# Fitting a helical minibinder to PilT

We begin with an 89-residue minibinder that lays its second helix across PilT, a bacterial twitching motility protein, with its first and fourth helices supporting it on either side.

Target sequence: MKLLLDTHAFLWWITGSEHLSEPARAAIADGANEVYFSAASGWELAIKASLGRVVLPDALEEFMSEQLATNGFDVLPIHLRHALGVRGLPDLHRDPFDRILIAQAIAEGMSLVSGDPRITQYRADVLW

Starting binder: DDDDDDFFGDDDEDFEIMILFKFGKLKFYFKKVLKKGENKKESYEYLIDQAKKLIKEVKENSNSEALKEVIKELEEFLDEVEEELKAAQ

Folding the sequences together gives this model.
């Protein structure tokens, strides 16, 4: 199975938090699954930091690279088909970072790992 | 009719992201010290201080259910580091 983590799912995993649901934890831990972290989530973090909404550590890229490598997670780049696919999503909410992740999950046949109830309203396969 | 109120999510989500990055970095640093640390006592004392500060920051700035659980997890982390500090003395 191909899994696409949202930002919170990634953070709950690396902190070992019980807030990550048992189905999500089991799926991420299953070595038969391919787990992806999206470049769109990196873009979200960068924009929020530039706006002063979050304070991120100085060595963020190095920390992220180490976490991805340690956990065997791949980075999912943003392709043009992902970006254009956002146009086909119903107008259910306006968070552009959620919308691009949903478009990526649909385009790539991935299960989106997210506890956000707003995402379950789309046609994407959502795991939580 | 133009609704921009939730364009970037909300302040509670942003605060959670920041707290989780800080916590994740503390846990990662702890693993590095356990594996190949010199000056373990000083490193554990630093981690204890930082975990306590992070708990205080969460308590002072949020009542979210997610972060109440993170406080419990930070307290468990703090206990674990304190056990390692005792074992290293």
């Amino acid at each position: 199975m191909k899994l696409l983590l949202d930002t919170h799912a990634f953070l709950w995993w690396i902190t070992g938090s019980e807030h990550l649901s048992e189905p999500a934890r089991a799926a991420i831990a299953d070595g038969a699954n391919e787990v992806y972290f999206s470049a769109a989530s990196g873009w979200e973090l960068a924009i929020k930091a530039s706006l002063g909404r979050v304070v991120l550590p100085d060595a963020l890229e190095e920390f992220m690279s180490e976490q991805l490598a340690t956990n065997g997670f791949d980075v999912l780049p943003i392709h043009l088909r992902h970006a254009l696919g956002v146009r086909g999503l119903p107008d259910l909410h306006r968070d552009p970072f959620d919308r691009i992740l949903i478009a990526q999950a649909i385009a790539e046949g991935m299960s989106l790992v997210s506890g956000d109830p707003r995402i379950t309203q789309y046609r994407a396969d959502v795991l939580w | 009719d133009d609704d921009d109120d939730d364009f970037f999510g909300d302040d509670d989500e942003d605060f959670e992201i920041m707290i989780l990055f800080k916590f994740g970095k503390l846990k990662f640093y702890f693993k590095k010290v356990l594996k190949k640390g010199e000056n373990k006592k000083e490193s554990y004392e630093y981690l204890i201080d930082q975990a306590k500060k992070l708990i205080k920051e969460v308590k002072e700035n949020s009542n979210s259910e997610a972060l109440k659980e993170v406080i419990k997890e930070l307290e468990e982390f703090l206990d674990e580091v304190e056990e390692e500090l005792k074992a290293a003395q």

In helix 2, the binder's I17, L20 and F21 meet a largely hydrophobic surface around target L11, W12 and F63. Nearby, binder D14 forms salt bridges with target K48 and R53. Helix 1 sets F8 against target L51 and F97, while helix 4 runs past target W12, S17, E18 and H19.

Every structure here, and every effect on binding, comes from computation rather than experiment. Each round makes substitutions in the incumbent, our best binder so far, and is judged against it.

## Helix 2 and the central surface

Round 1 makes D3E, F8L and F21L, and predicted binding is essentially unchanged. Binder position 3 has little contact either way. L8 gives up target L51, keeps F97, and gains R53 and a backbone hydrogen bond to K48. L21 still reaches target L11, L45, P57 and L60, but loses L56, F63 and M64. Gains and losses may cancel, and we keep the starting design.

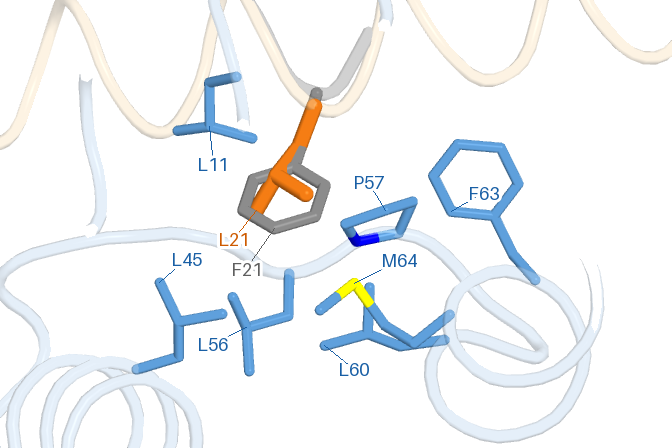
F21L beside target L11, L45, P57, L60 and F63, with the old side chain gray, the new one orange and target residues blue. The close-ups each come from a single predicted structure, whose polar contacts are dashed; the text goes by what most predictions agree on, which may be fewer bonds.

Round 2 tries D14V and L20Q, and predicted binding is sharply reduced. The variant has no reliable placement, so we can reason only from the old contacts. Valine cannot replace the salt bridges to target K48 and R53, and glutamine brings a polar amide where leucine lay against target L11 and W12. Either could be costly, and both are dropped.

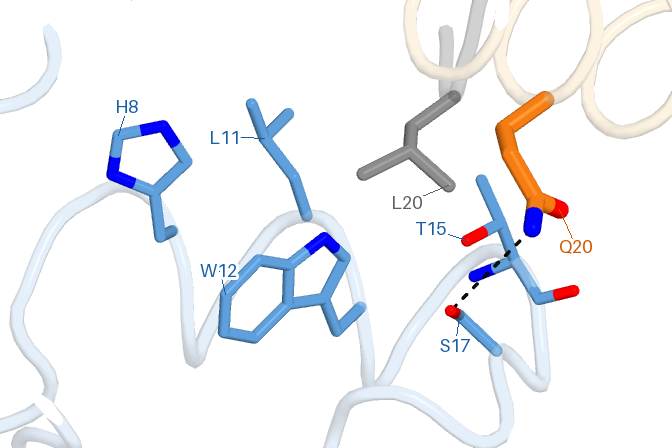
L20Q with target H8, L11, W12 and T15.

With E13K and E16N, round 3 scores far below the incumbent, and again no dependable pose emerges. Binder E13 lies against target H8, close to the acidic E44 and D95, so lysine might seem a natural fit. But the shorter N16 may also lose the hydrogen bond that E16 makes to target H8. We cannot separate these effects, and keep neither change.

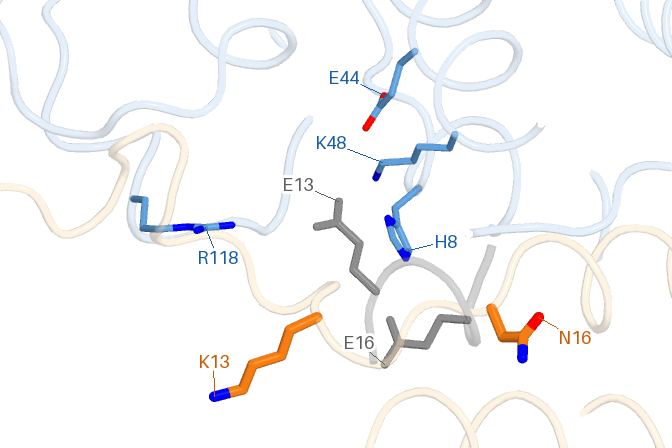
E13K and E16N, laid onto the earlier pose, near target H8, E44, K48 and R118.

Round 4 pairs I17L with K27N and is expected to be a weaker binder. Leucine branches farther from the backbone than isoleucine, and here it keeps target T7 and H8 but loses L11. N27 hydrogen-bonds to the backbone of target I14, whereas lysine both bonded to and rested on T15. The lost packing plausibly explains the decline, and the incumbent stays.

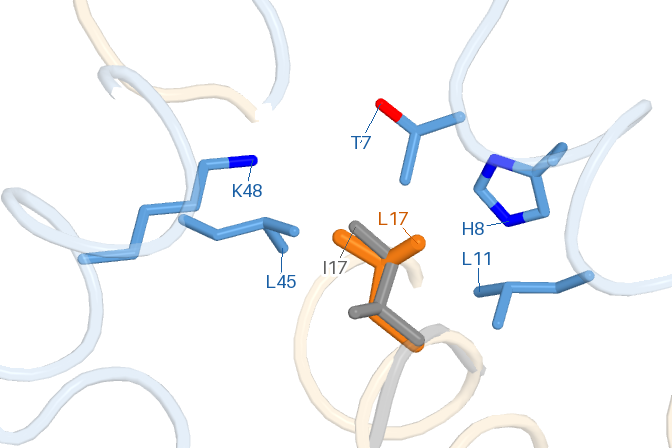
I17L among target T7, H8, L11, L45 and K48.

In round 5, K27R and A66E leave predicted binding about where it was. Arginine, long and positive like lysine, preserves the packing and backbone hydrogen bond at target T15. E66 in the binder keeps target H19 but loses W12. With no net gain, neither is adopted.

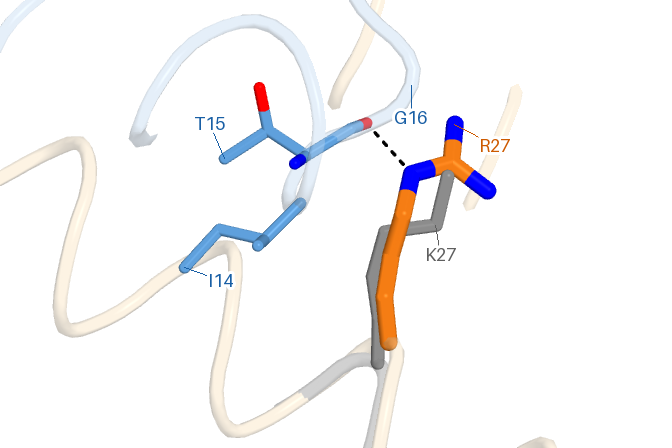
K27R beside target I14, T15 and G16.

## Along helix 2, from target H8 to F63

Round 6 introduces E16P, G24H and K25Y, and predicted binding is weaker. Binder G24 only grazes the target, while histidine reaches target I14 and F63 and hydrogen-bonds to Q67. Y25 trades target P57 for L56 and A59, keeping F63. However, proline loses the hydrogen bond to target H8 and generally strains helices. The binder shifts, and its D11 and D14 lose their salt bridges to target R53. The new contacts apparently fail to compensate, so we discard the set.

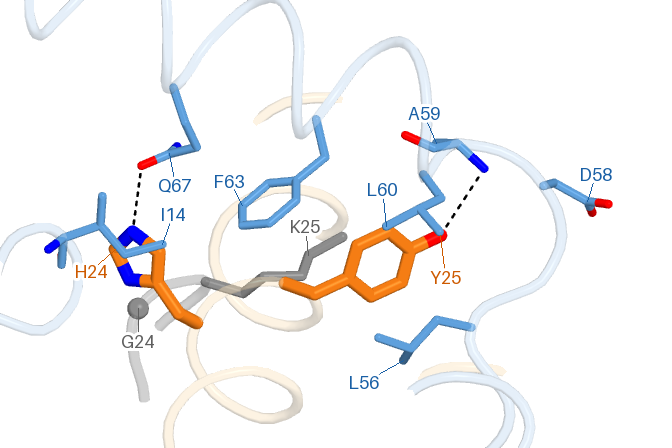
K25Y and G24H near target I14, L56, A59, F63 and Q67.

Round 7, with E16R, I17L and E69K, scores below the incumbent. R16 retains the hydrogen bond to target H8 and adds packing on W12. K69 removes a like-charge pairing with target E18, though it also stops touching that residue. L17 now contacts only target H8. Both leucine variants at this position lose target L11, which suggests that isoleucine fits better, although neither tests it alone. Nothing carries forward.

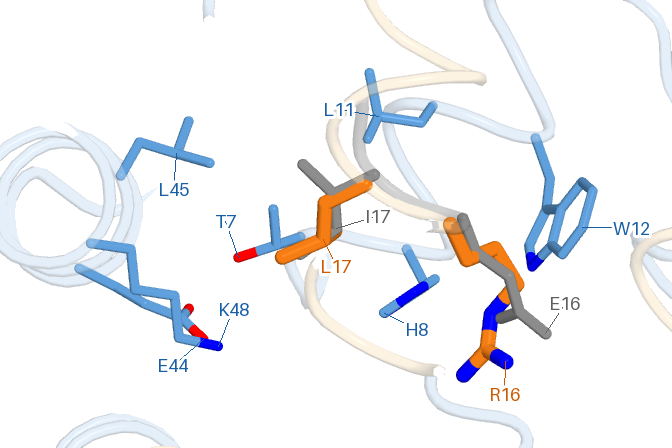
I17L and E16R with target T7, H8, L11 and W12.

Round 8 makes M18F and G24S, and predicted binding is much weaker. Flexible M18 rests on target V55, but the rigid phenylalanine ring merely brushes K48 and G52. S24 gains contact with target I14 and F63, yet binder D11 and D14 again lose their salt bridges to target R53. Losing both V55 and those charge pairs may account for the drop, and the variant is set aside.

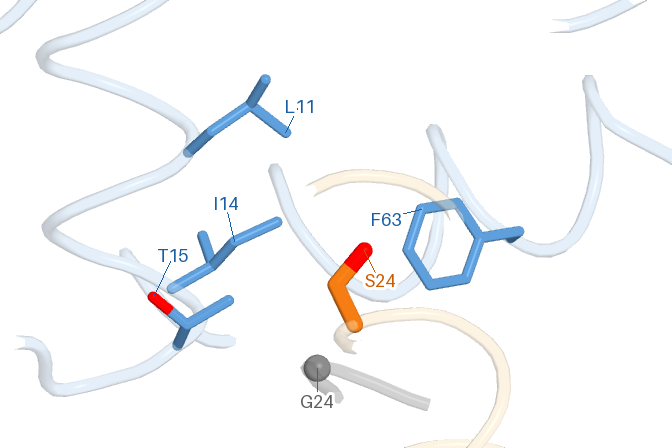
G24S beside target L11, I14, T15 and F63.

Round 9 combines F8M, D14Q and F21E and scores far below the incumbent, with no trustworthy pose. Binder F8 loses its ring, and Q14 lacks the charge that pairs with target K48 and R53. E21 would put a carboxylate among target L11, L45 and F63, where shedding water is expensive. Those last two changes are plausible culprits, but all three are dropped.

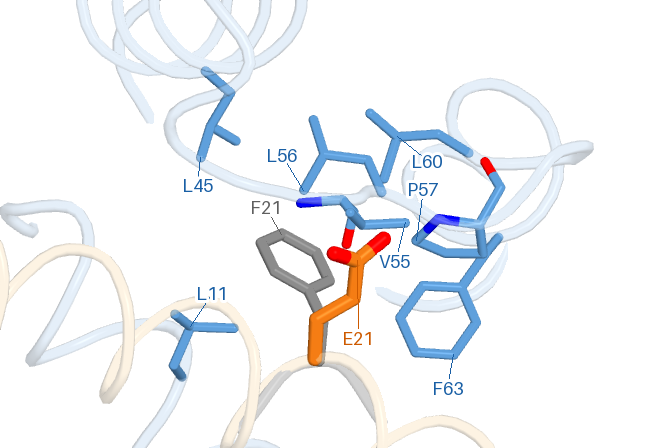
F21E, laid onto the earlier pose, among target L11, L45, L56, L60 and F63.

For round 10 we have E13N, G24I and K25W, and predicted binding is reduced. N13 stays on target H8 without the charge repulsion. I24 reaches target L11, I14, T15 and F63, and W25 adds L56 to the lysine's contacts. Yet the pose moves: binder F7 leaves target P96, and D11 and D14 lose contacts with target R53. Every replacement for G24 has accompanied losses at R53, so the helix may need to sit very close here. The incumbent holds.

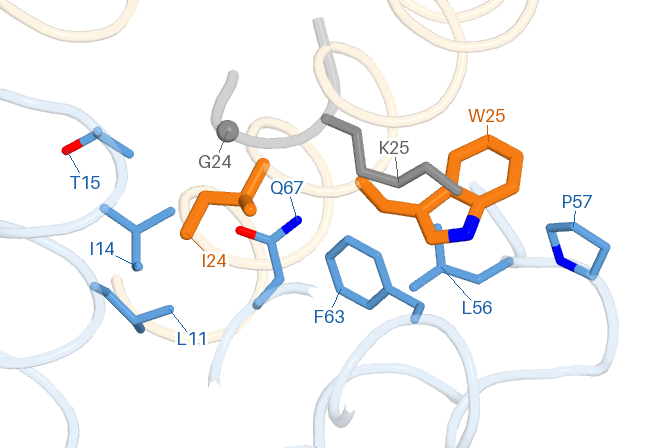
K25W and G24I with target L11, I14, T15, L56, P57 and F63.

## Helix 1 and the hydrophobic contacts of helix 2

Round 11 brings F8Q, L20Q and E69D, and is expected to be a much weaker binder. Its placement is unresolved. Glutamines replace the hydrophobic side chains facing target L51 and F97 and target L11 and W12, while D69 keeps a negative charge near target E18. L20Q is shared with round 2, which makes it a suspect without isolating it. We keep none of them.

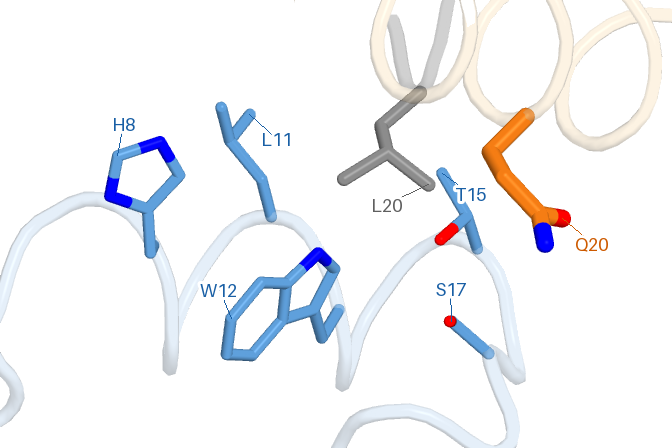
L20Q facing target H8, L11, W12 and T15.

Round 12 substitutes F8V and K25L, and predicted binding is weaker. Short V8 makes no lasting contact, and L25 keeps target F63 but loses P57. The binder shifts, its salt bridges to target R53 break, and its E13 and D14 approach the acidic target residues D98 and E44. That poorer charge matching may explain the result, and both substitutions are dropped.

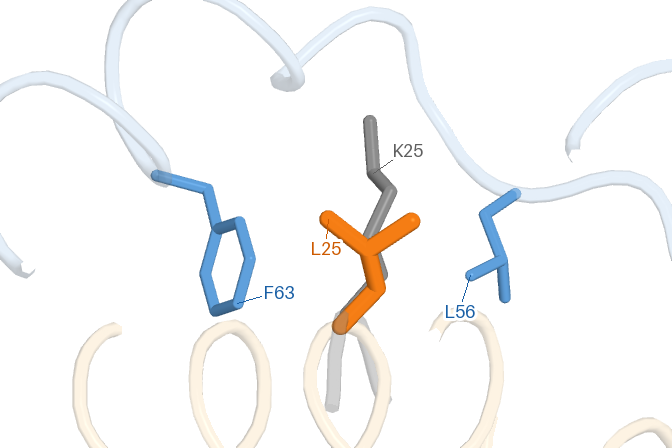
K25L near target L56 and F63, with the old binder laid onto the new pose.

With F8H, F21V and F28L in round 13, predicted binding is roughly unchanged. H8 in the binder has no stable partner, V21 retains only target L56, P57 and F63, and L28 keeps target E66 but loses F63. A new hydrogen bond joins the backbone of binder G24 to target Q67, but the contacts do not really explain this tolerance. Evidently these positions need not all hold phenylalanine. The incumbent remains.

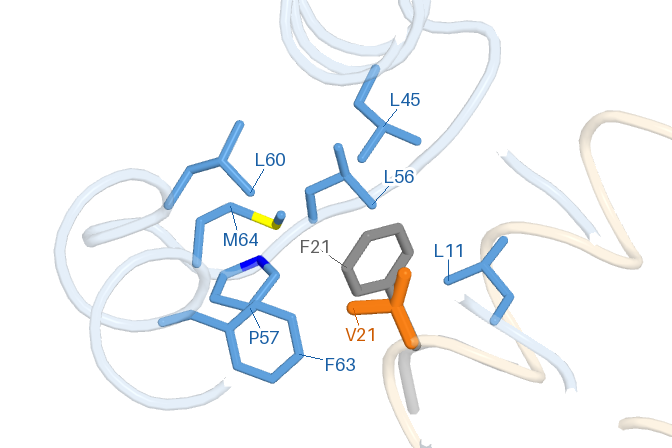
F21V among target L11, L45, L56, P57 and F63.

Round 14 makes E13D and L20I, and predicted binding is greatly reduced, with no convincing pose. Both changes look conservative. Still, aspartate has less reach toward target H8, and isoleucine presents a different shape to target L11 and W12. Both also favor helices less than the residues they replace. The cause remains open, and neither is retained.

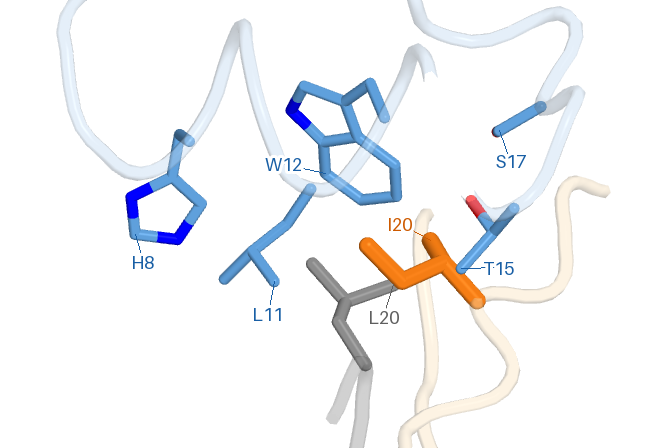
L20I, laid onto the earlier pose, beside target H8, L11, W12 and T15.

Round 15, carrying F8Y, F21H and V70L, scores far below the incumbent and cannot be placed reliably. Y8 adds a hydroxyl near target L51 and F97, and L70 adds bulk by target W12. H21 offers a polar ring to the hydrophobic patch. Since leucine and valine were tolerated at binder position 21, polarity there is a likelier problem than size. We discard the set.

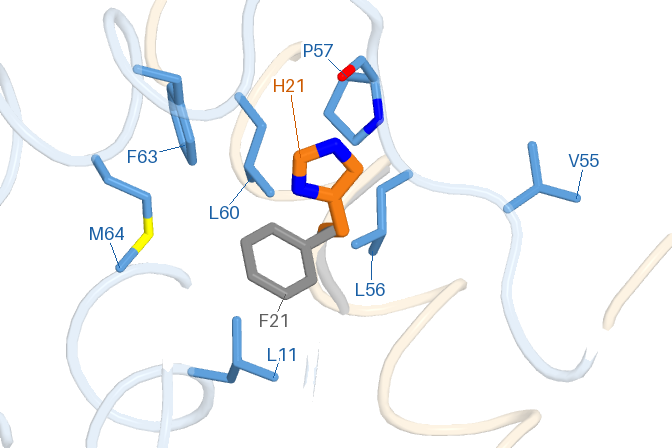
F21H, laid onto the earlier pose, among target L11, L56, P57, F63 and M64.

## The target's loops around E18 and V55

Round 16 makes F8L, E69Q and E76R, and predicted binding is improved. L8 leaves target L51, lies against I47, R53 and F97, and hydrogen-bonds through its backbone to K48. On helix 4, Q69 replaces repulsion from target E18 with a hydrogen bond. Binder E76 had no regular partner, but R76 forms a salt bridge with that same E18. Better charge matching is an appealing explanation, though F8L may contribute too. All three enter the new incumbent.

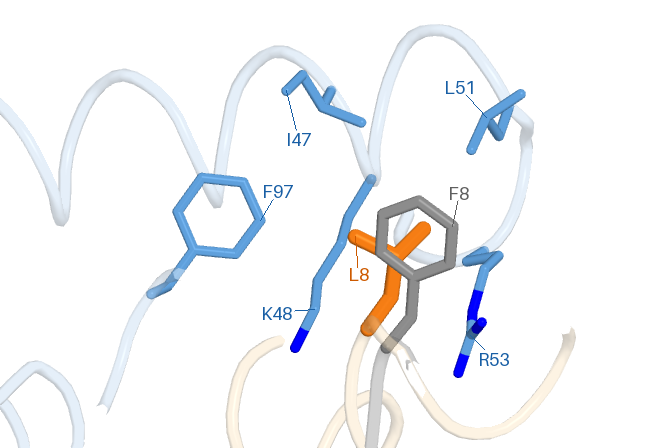
F8L with target I47, K48, L51, R53 and F97.

Round 17 adds M18T and K27R, and is expected to be a stronger binder than that new incumbent. Threonine keeps the packing on target V55 and adds a hydrogen bond to its backbone, a good match for a loop offering both kinds of contact. R27 preserves the interactions with target T15. Elsewhere, binder I17 gains target V54, while binder F21 loses target L60. The new hydrogen bond may drive the gain, but it is not tested alone. Both substitutions are kept.

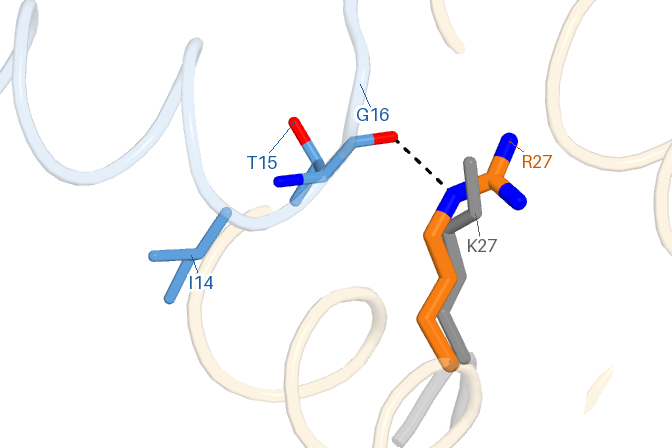
K27R next to target I14, T15 and G16.

## What PilT asks of a binder

The best design comes from round 17 and carries F8L, M18T, K27R, E69Q and E76R. Its modelled interface is confident, and its predicted binding is far stronger than that of the starting design.

Final binder: DDDDDDFLGDDDEDFEITILFKFGKLRFYFKKVLKKGENKKESYEYLIDQAKKLIKEVKENSNSEALKQVIKELERFLDEVEEELKAAQ

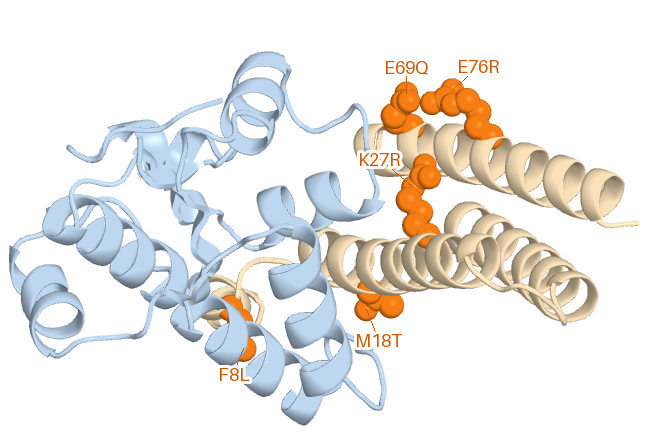
The final complex, with the target pale blue, the binder pale orange and side chains that differ from the start shown as orange spheres.

Because substitutions always came in groups, our lessons are inferences. The predictions favor a hydrophobic center on helix 2: isoleucine at 17 by target H8 and L11, leucine at 20 against L11 and W12, and a nonpolar residue at 21 facing the patch around P57 and F63. Glycine at 24 seems to let that helix sit close.

Around this center, they favor keeping binder E13 and E16 at target H8, and the acidic D14 between target K48 and R53. Leucine suits binder position 8, threonine at 18 can bond to the backbone of target V55, and a long basic side chain at 27 serves target T15. On helix 4, a neutral amide at 69 and a positive charge at 76 complement target E18.

The predictions argue against polar residues at 20 or 21, against removing the charge at 14, and against extra bulk that gains local contacts while pulling the binder away from target R53.